Fitting an antibody to a phage gp6-like head-tail connector protein

This site posed a problem of mixed chemistry. Its helices presented hydrocarbon and aromatic side chains, which favor being covered, beside amides and a charged loop, which need polar partners once water is displaced. The target was a phage gp6-like head-tail connector protein from Oscillospiraceae, and the binder was an antibody Fv. All structures and changes in binding described here were computed, and none was measured.

Target sequence: MAELIDQAIAYARVEEDKEAVRPIFDAAENYIINAIEQKDKAENEKNPIFCLAVEMLFAHWYDNRGAVGETGTLPFGLQSLIAQLTYSTPSAAQEGTEGI

Starting Fv: VH: EVQLVESGPALVKPTQTLTLTCSFSGFSVSTSGVGISWIRQPPGKALEWLALISLNPDSNYITYSSSLKTRLTISKDTSKSQVVLTMTNMDPVDTATYYCARTVLLLEFLEKVPDLWGRGTLVTVSS VL: QPVLTQPPSASGTPGQRVTISCSGSSSNIGFQTVSWYQQVPGTAPKLLIYGNNKRPSGVPDRFSGSKSATSASLAISGLQSEDEADYYCAANDLNQNFAWVFGGGTKLTVL

Co-folded model of the target and the binder:
Amino acid sequence: MAELIDQAIAYARVEEDKEAVRPIFDAAENYIINAIEQKDKAENEKNPIFCLAVEMLFAHWYDNRGAVGETGTLPFGLQSLIAQLTYSTPSAAQEGTEGI
Amino acid sequence: EVQLVESGPALVKPTQTLTLTCSFSGFSVSTSGVGISWIRQPPGKALEWLALISLNPDSNYITYSSSLKTRLTISKDTSKSQVVLTMTNMDPVDTATYYCARTVLLLEFLEKVPDLWGRGTLVTVSS
Amino acid sequence: QPVLTQPPSASGTPGQRVTISCSGSSSNIGFQTVSWYQQVPGTAPKLLIYGNNKRPSGVPDRFSGSKSATSASLAISGLQSEDEADYYCAANDLNQNFAWVFGGGTKLTVL
Repeated sequence: MAELIDQAIAYARVEEDKEAVRPIFDAAENYIINAIEQKDKAENEKNPIFCLAVEMLFAHWYDNRGAVGETGTLPFGLQSLIAQLTYSTPSAAQEGTEGI
Repeated sequence: EVQLVESGPALVKPTQTLTLTCSFSGFSVSTSGVGISWIRQPPGKALEWLALISLNPDSNYITYSSSLKTRLTISKDTSKSQVVLTMTNMDPVDTATYYCARTVLLLEFLEKVPDLWGRGTLVTVSS
Repeated sequence: QPVLTQPPSASGTPGQRVTISCSGSSSNIGFQTVSWYQQVPGTAPKLLIYGNNKRPSGVPDRFSGSKSATSASLAISGLQSEDEADYYCAANDLNQNFAWVFGGGTKLTVL
């Protein structure tokens, strides 16, 4: 499996070396983890909604490197992905328990 | 109506353990991103954040102040609508008003904000 | 020592405009939004501004916030005697696992 950073690089069409953009990727990943309150990296990386949210934020900050954080503006649509993650967050067994 | 009420001892001796309870009501706890923060304020000094716990029953998300994490434990009992903060090895410098505050995730910014605060409880640490 | 730096005091007369500054770093104000709290002496803090410049319901529009780079500003126009309070800026800090950091507070006196 490709690491999430490699997927983010492909998504954003990054031309620099991976390590040059790793700080931007780490910031984007941590930002999403804090918002959804799920620290389990392996479980998060199995969730395609989580992966897309990280990729979108990474691409946004990569494309706007000089303006990162200046306005607090986030990619359009990211709110919807986070809302889905917060109702479907892969915490303990609760997200898959509607069958009981 | 949202309410948050702090309770605990007004006086604690040095080295003792402080236990504070936040009793909350008037808002839903079923969604992720709603939590309780503890913040303290020494007399005449600035606010200091201590800890955050998610109120979502399906979440174990907790964060602590890095400088105090070895002394802090936060827990919840959502069936009783309570959050409990424990702080070990109290010292006179820990004298402060302790607040609990509802903390909400703002989806526009993906940031958490303490939006409503309890009245606070003064804890004095003295022999 | 507070992570965010504010002037310890400010003053004005009724009707004037007063600004309160807040200086931080790239890991807090430079990256995250700024909130402002009003604390009337003897009471709990009250959220005054969030998201850099947004007001909660019930906060008068004479309060406004702004942010540029790693600094933020709270402006109070049409100053009134009830605005006498302590004012704190706050933000999350990415380098501290999104811990909240506060300014040292500014005591506003209305003459």

Numbering runs sequentially along each chain, without an antibody scheme. Binder residues are labelled heavy-chain or light-chain, and all others belong to the target. Each step was compared with the parent, the best design up to then, and was discarded unless it improved on it.

The first step changed heavy-chain Y to N at position 61 and F to M at position 109. The modelled interface deteriorated. The tyrosine had hydrogen-bonded to N34 and lain against E37 and K39, while the phenylalanine's backbone had bonded to Y31. No reliable pose emerged, and neither mutation could be blamed alone.

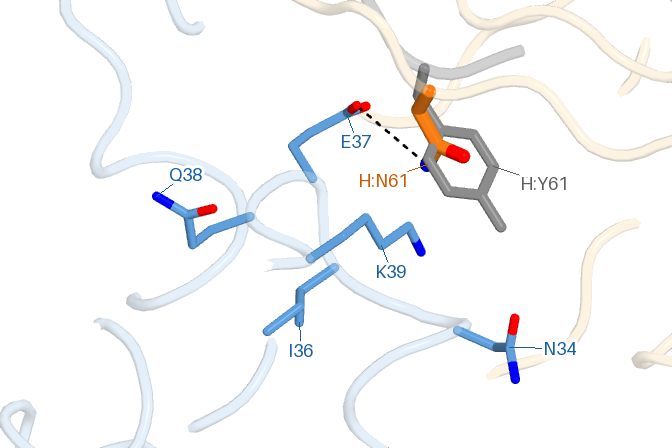
Heavy-chain Y to N at position 61 near target N34, E37 and K39, with the old side chain gray, the new one orange and target residues blue. Here and below, any dashes link polar atoms that lie close in one sampled model; the text follows the consensus of the predictions, so the two can differ.

Heavy-chain L to V at position 105, in CDR-H3, brought a large predicted loss. The leucine had rested on A35, and the variant could not be placed with confidence. Valine, shorter and branched nearer the backbone, may have failed to reach that surface.

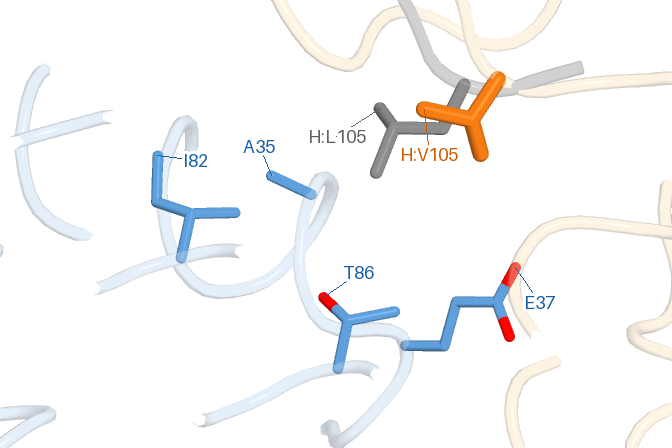
Heavy-chain L to V at position 105, with target A35, I82 and T86.

Heavy-chain L to W at position 107 came with light-chain N to Q at position 92. The modelled interface improved, and this became the parent. Leucine had contacted only Q79. In a shifted pose, tryptophan bonded to Q79 through its backbone and spread over I82, A83, P90, A93 and Q94, while the glutamine just grazed N34. The broad ring plausibly buried more nonpolar surface, although the mutations were not separated.

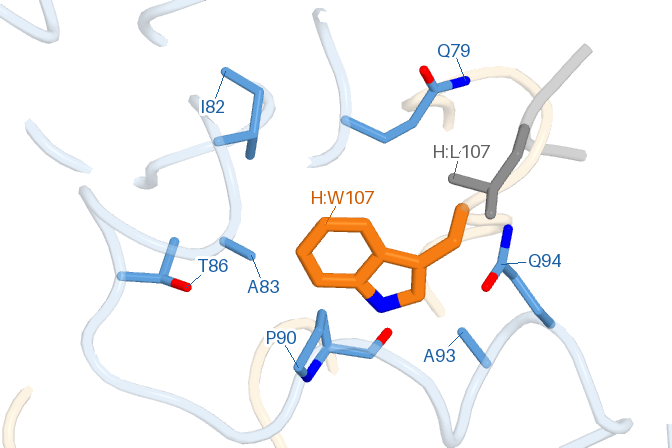
Heavy-chain L to W at position 107, with target Q79, I82, A83 and P90.

Reverting heavy-chain W to L at position 107, together with L to M at position 110, caused a large predicted loss. The leucine at 110 had nestled among L74, L78, Q79 and I82. Both mutations disturbed this largely hydrophobic patch, and no dependable pose remained.

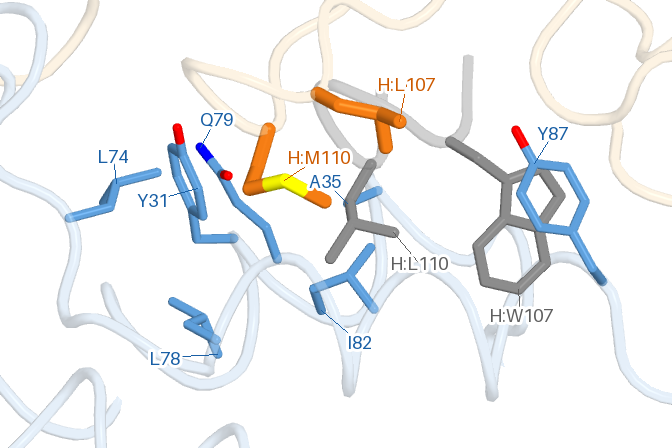
Heavy-chain W to L at position 107 and L to M at position 110, with target L74, L78, Q79 and I82.

Heavy-chain K to S at position 112 was paired with light-chain F to L at position 98. The modelled interface deteriorated sharply, leaving the pose uncertain. The lysine had formed a salt bridge with E37 and a hydrogen bond to the N34 backbone, and the phenylalanine had covered N30, Y31 and N34. Losing either the charge or the ring could have been responsible.

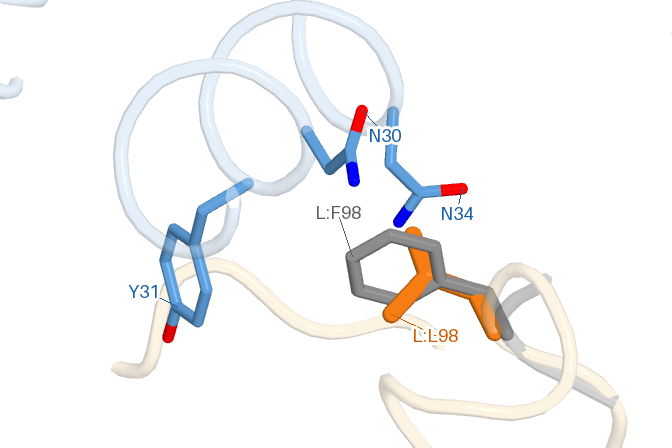
Light-chain F to L at position 98, overlaid on the parent's pose, with target N30, Y31 and N34.

The next step changed heavy-chain V to L at position 29 and K to R at position 112. A large predicted loss followed, without a trustworthy pose. The valine had made no lasting target contact. Arginine kept the charge, so its bulkier tip may have fitted poorly between N34 and E37, unless the added leucine disturbed CDR-H1.

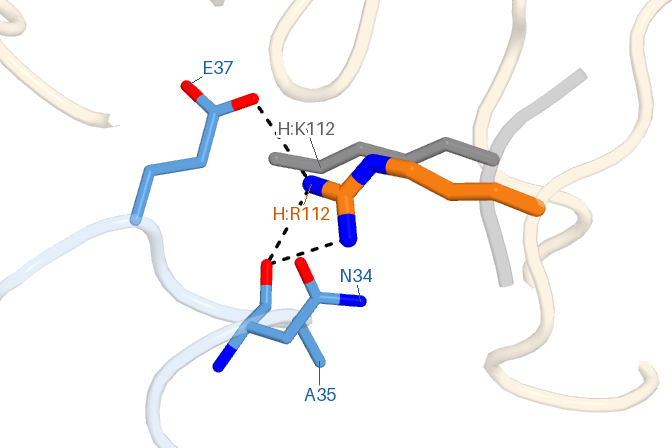
Heavy-chain K to R at position 112, with target N34, A35 and E37.

With heavy-chain S to D at position 32 and F to L at position 109, the modelled interface deteriorated. Aspartate pressed on T86, which serine had only brushed, and leucine preserved the backbone bond to Y31. The pose moved and heavy-chain W107 left A93, but these contacts offered no clear cause.

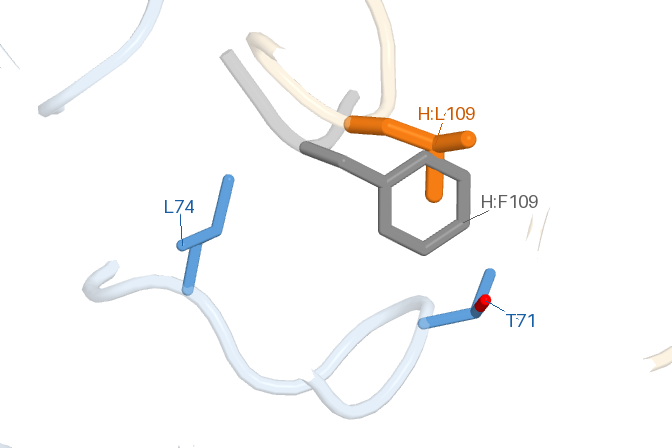
Heavy-chain F to L at position 109 near target T71 and L74, with the old binder overlaid on the new pose.

Heavy-chain W to V at position 107, made alone, gave a predicted loss. Valine retained the backbone bond to Q79 and contact with Q94, but no longer covered I82, A83, P90 or A93. This suggested that the area of the ring mattered.

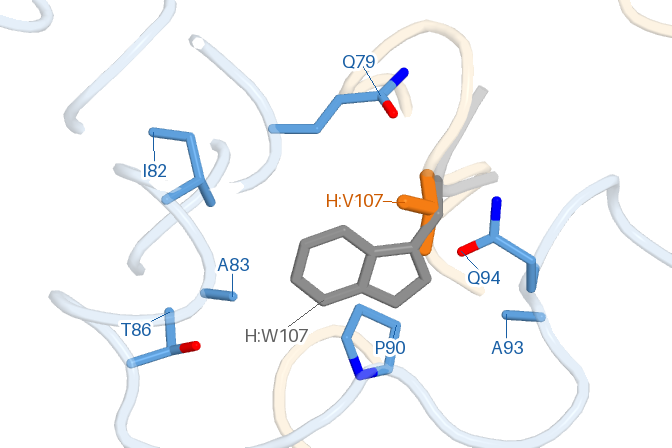
Heavy-chain W to V at position 107, with target Q79, I82, A83 and Q94.

Heavy-chain D to S at position 115, with light-chain F to V at position 31, left the modelled interface about as good as before. Both residues at 115 only skimmed the target's tail around I100. Valine gave up the phenylalanine's packing on W61 and V68, which therefore seemed dispensable.

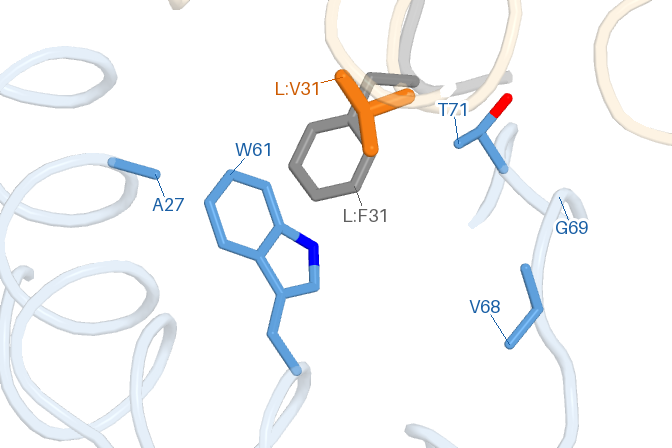
Light-chain F to V at position 31, with target W61 and V68.

Heavy-chain D to Y at position 115 produced essentially no predicted change. Tyrosine settled against G99 and I100, and heavy-chain S59 bonded to E37, but CDR-H3 lost contacts with A93 and Q79. These changes may have cancelled, or covering a probably mobile tail may have been worth little.

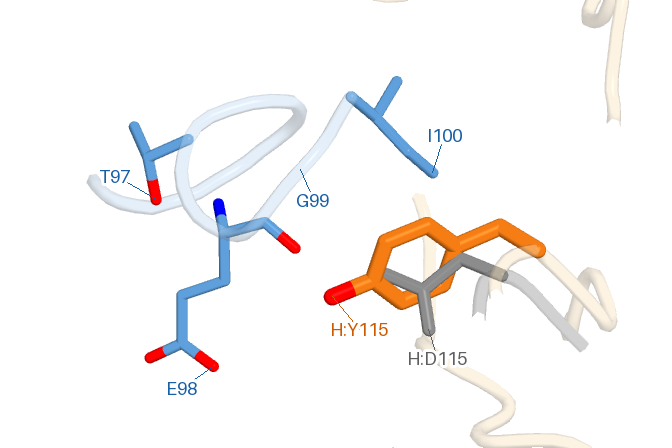
Heavy-chain D to Y at position 115, with target G99 and I100.

Heavy-chain K to S at position 112 returned alongside light-chain G to H at position 30. The predicted loss was large, and no pose was convincing. Serine could not supply the salt bridge to E37, while histidine added bulk where glycine had skirted the loop from V68 to T71. Every replacement of this lysine had fared badly, which implicated it, though always with a second mutation present.

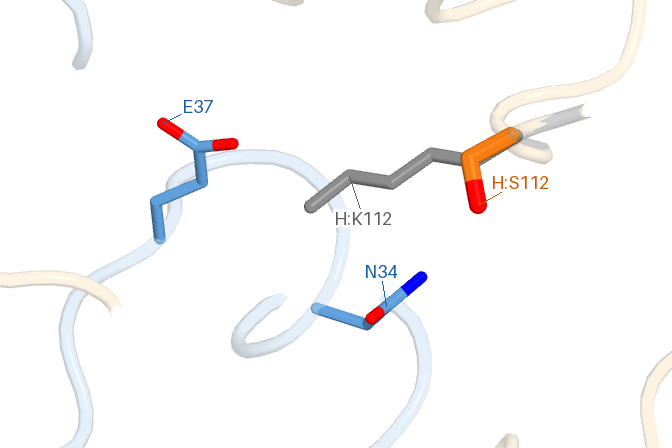
Heavy-chain K to S at position 112, overlaid on the parent's pose, with target N34 and E37.

Light-chain G to A at position 30 and F to W at position 98 made little difference to the modelled interface. Alanine stayed in faint contact with V68 and T71. Tryptophan still covered N30 and Y31, though no longer N34, so either aromatic ring appeared acceptable.

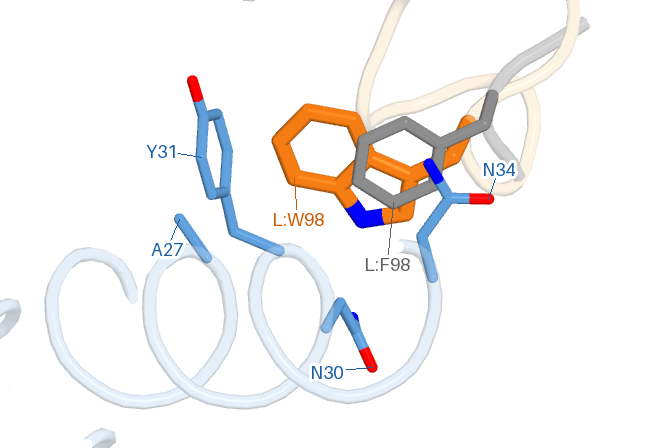
Light-chain F to W at position 98, with target N30, Y31 and N34.

On changing heavy-chain Y to D at position 61, the modelled interface deteriorated severely. Aspartate gained a salt bridge with K39 but brought negative charge close to E37. The hydrogen bond to N34 vanished, as did the backbone bond from heavy-chain I62 to K39. One ion pair apparently could not repay these costs, and the earlier asparagine result was also consistent with a need for tyrosine's reach.

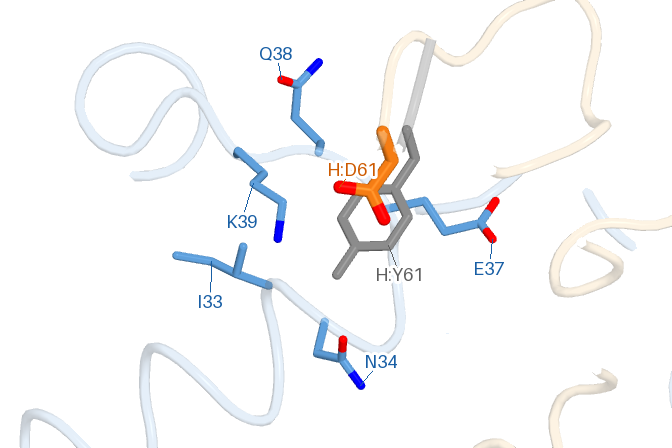
Heavy-chain Y to D at position 61, with target N34, E37 and K39.

Heavy-chain S to N at position 54, in CDR-H2, yielded a predicted gain and became the parent. Asparagine kept serine's hydrogen bond to E37 and also packed against it, probably because the longer, neutral amide fitted more closely. Elsewhere, light-chain G30 formed a backbone-to-backbone bond with G69, and light-chain F31 reached T71.

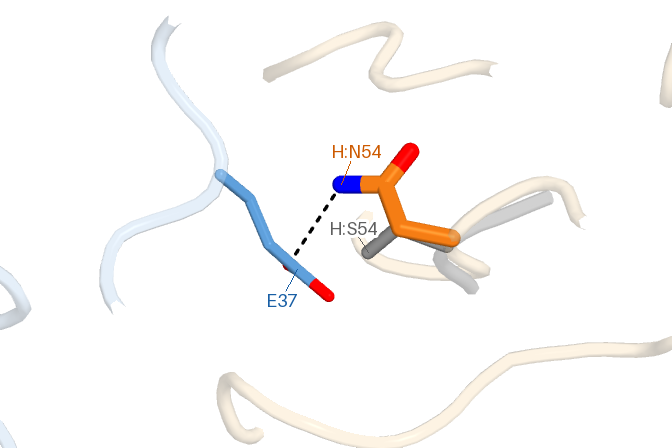
Heavy-chain S to N at position 54, with target E37.

Heavy-chain G to N at position 33 and W to I at position 107 together gave a predicted loss. Glycine had grazed E37, whereas asparagine grazed T86. Isoleucine covered only Q79 and I82, and the shifted CDR-H3 traded backbone bonds to Q79 and Y31 for one to L74. Reduced coverage was again a likely contributor.

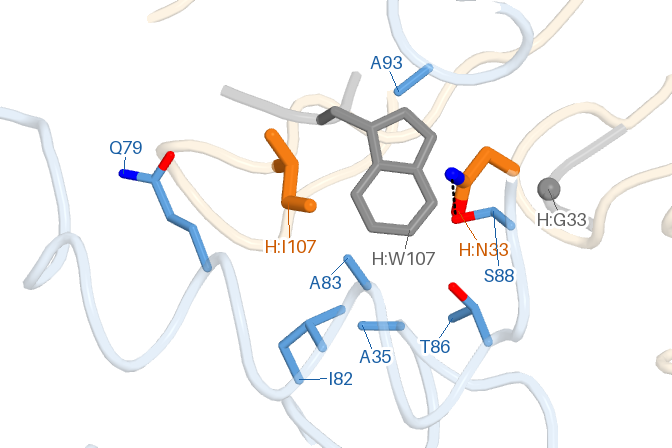
Heavy-chain W to I at position 107 and G to N at position 33, with target Q79, I82 and T86.

When heavy-chain W to L at position 107 accompanied light-chain Q to L at position 32, the modelled interface deteriorated greatly. The pose shifted, and the heavy-chain leucine scarcely reached Q79. The light-chain leucine packed on Y31 more fully than glutamine had, apparently without making up for the missing ring.

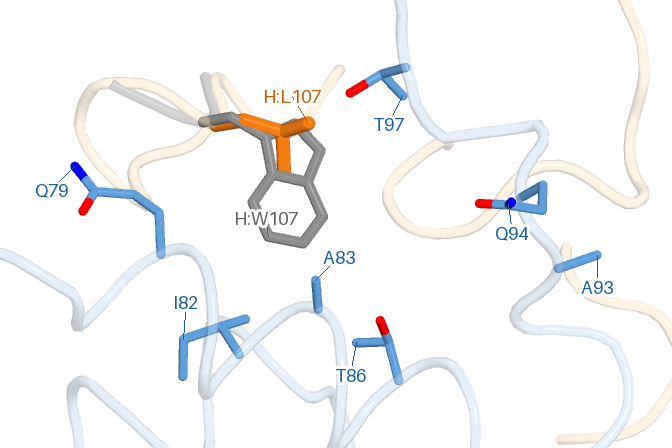
Heavy-chain W to L at position 107, with target Q79, I82 and A83.

The same heavy-chain W to L at position 107, now with light-chain Q to F at position 32, gave a predicted loss of more ordinary size. Leucine only brushed Q79 and I82, while phenylalanine lay on Y31. An aromatic partner may have suited Y31 better than leucine did, softening the loss.

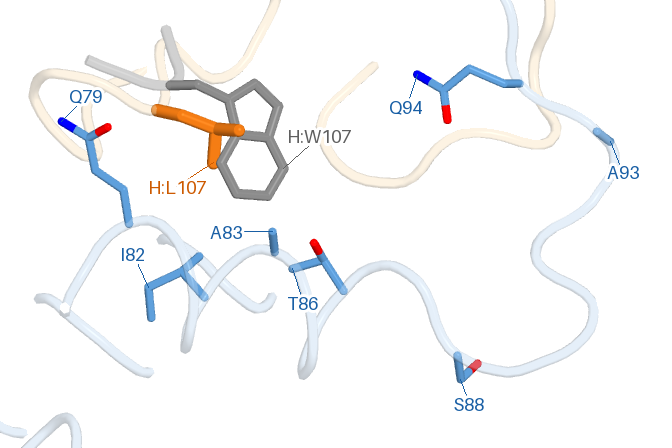
Heavy-chain W to L at position 107, with target Q79, I82 and S88.

Heavy-chain L to E at position 106 and E to R at position 111 improved the modelled interface, and both were kept. The new glutamate met T97, where leucine had found no steady partner. The old glutamate at 111 had bonded to Y31 and packed against it. Arginine kept that packing and bonded to both the Y31 backbone and N34, while light-chain L94 reached A27. Arginine's length and multiple donors plausibly helped, but neither mutation was tested alone.

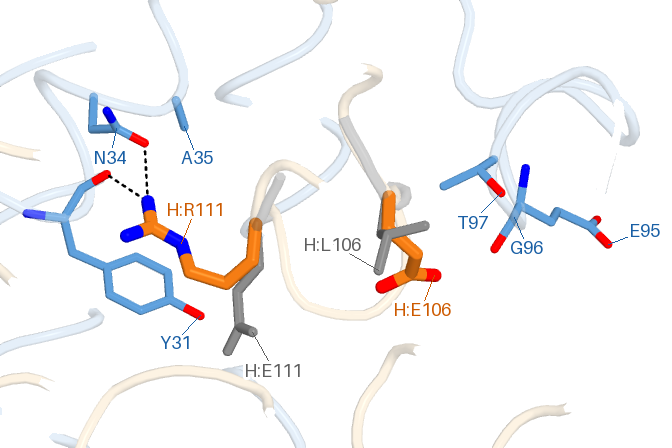
Heavy-chain L to E at position 106 and E to R at position 111, with target Y31, N34 and T97.

This design was the best overall, with a confidently modelled interface and a large predicted gain over the start. It carried heavy-chain N54, E106, W107 and R111 and light-chain Q92.

Final Fv: VH: EVQLVESGPALVKPTQTLTLTCSFSGFSVSTSGVGISWIRQPPGKALEWLALINLNPDSNYITYSSSLKTRLTISKDTSKSQVVLTMTNMDPVDTATYYCARTVLEWEFLRKVPDLWGRGTLVTVSS VL: QPVLTQPPSASGTPGQRVTISCSGSSSNIGFQTVSWYQQVPGTAPKLLIYGNNKRPSGVPDRFSGSKSATSASLAISGLQSEDEADYYCAAQDLNQNFAWVFGGGTKLTVL

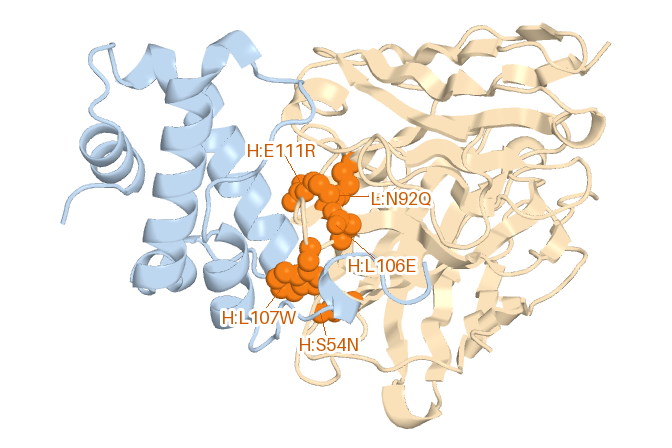
The final complex, with the target pale blue, the binder pale orange and side chains that differ from the start as orange spheres.

For this target, the predictions favored a hydrophobic CDR-H3 beside a network of polar contacts. In the heavy chain, that meant a broad tryptophan at 107 over I82 and A83, leucine at 105, and leucine at 110 among L74, L78 and I82. Around N34 and E37, they favored heavy-chain asparagine at 54 and tyrosine at 61 and, on evidence from paired mutations, arginine at 111 and lysine at 112. An aromatic residue at light-chain 98 suited N30, whereas heavy-chain 115 and light-chain 31 were tolerant. The predictions argued against smaller side chains at heavy-chain 105 or 107, against replacing the lysine at 112, and against putting a short acidic residue next to E37.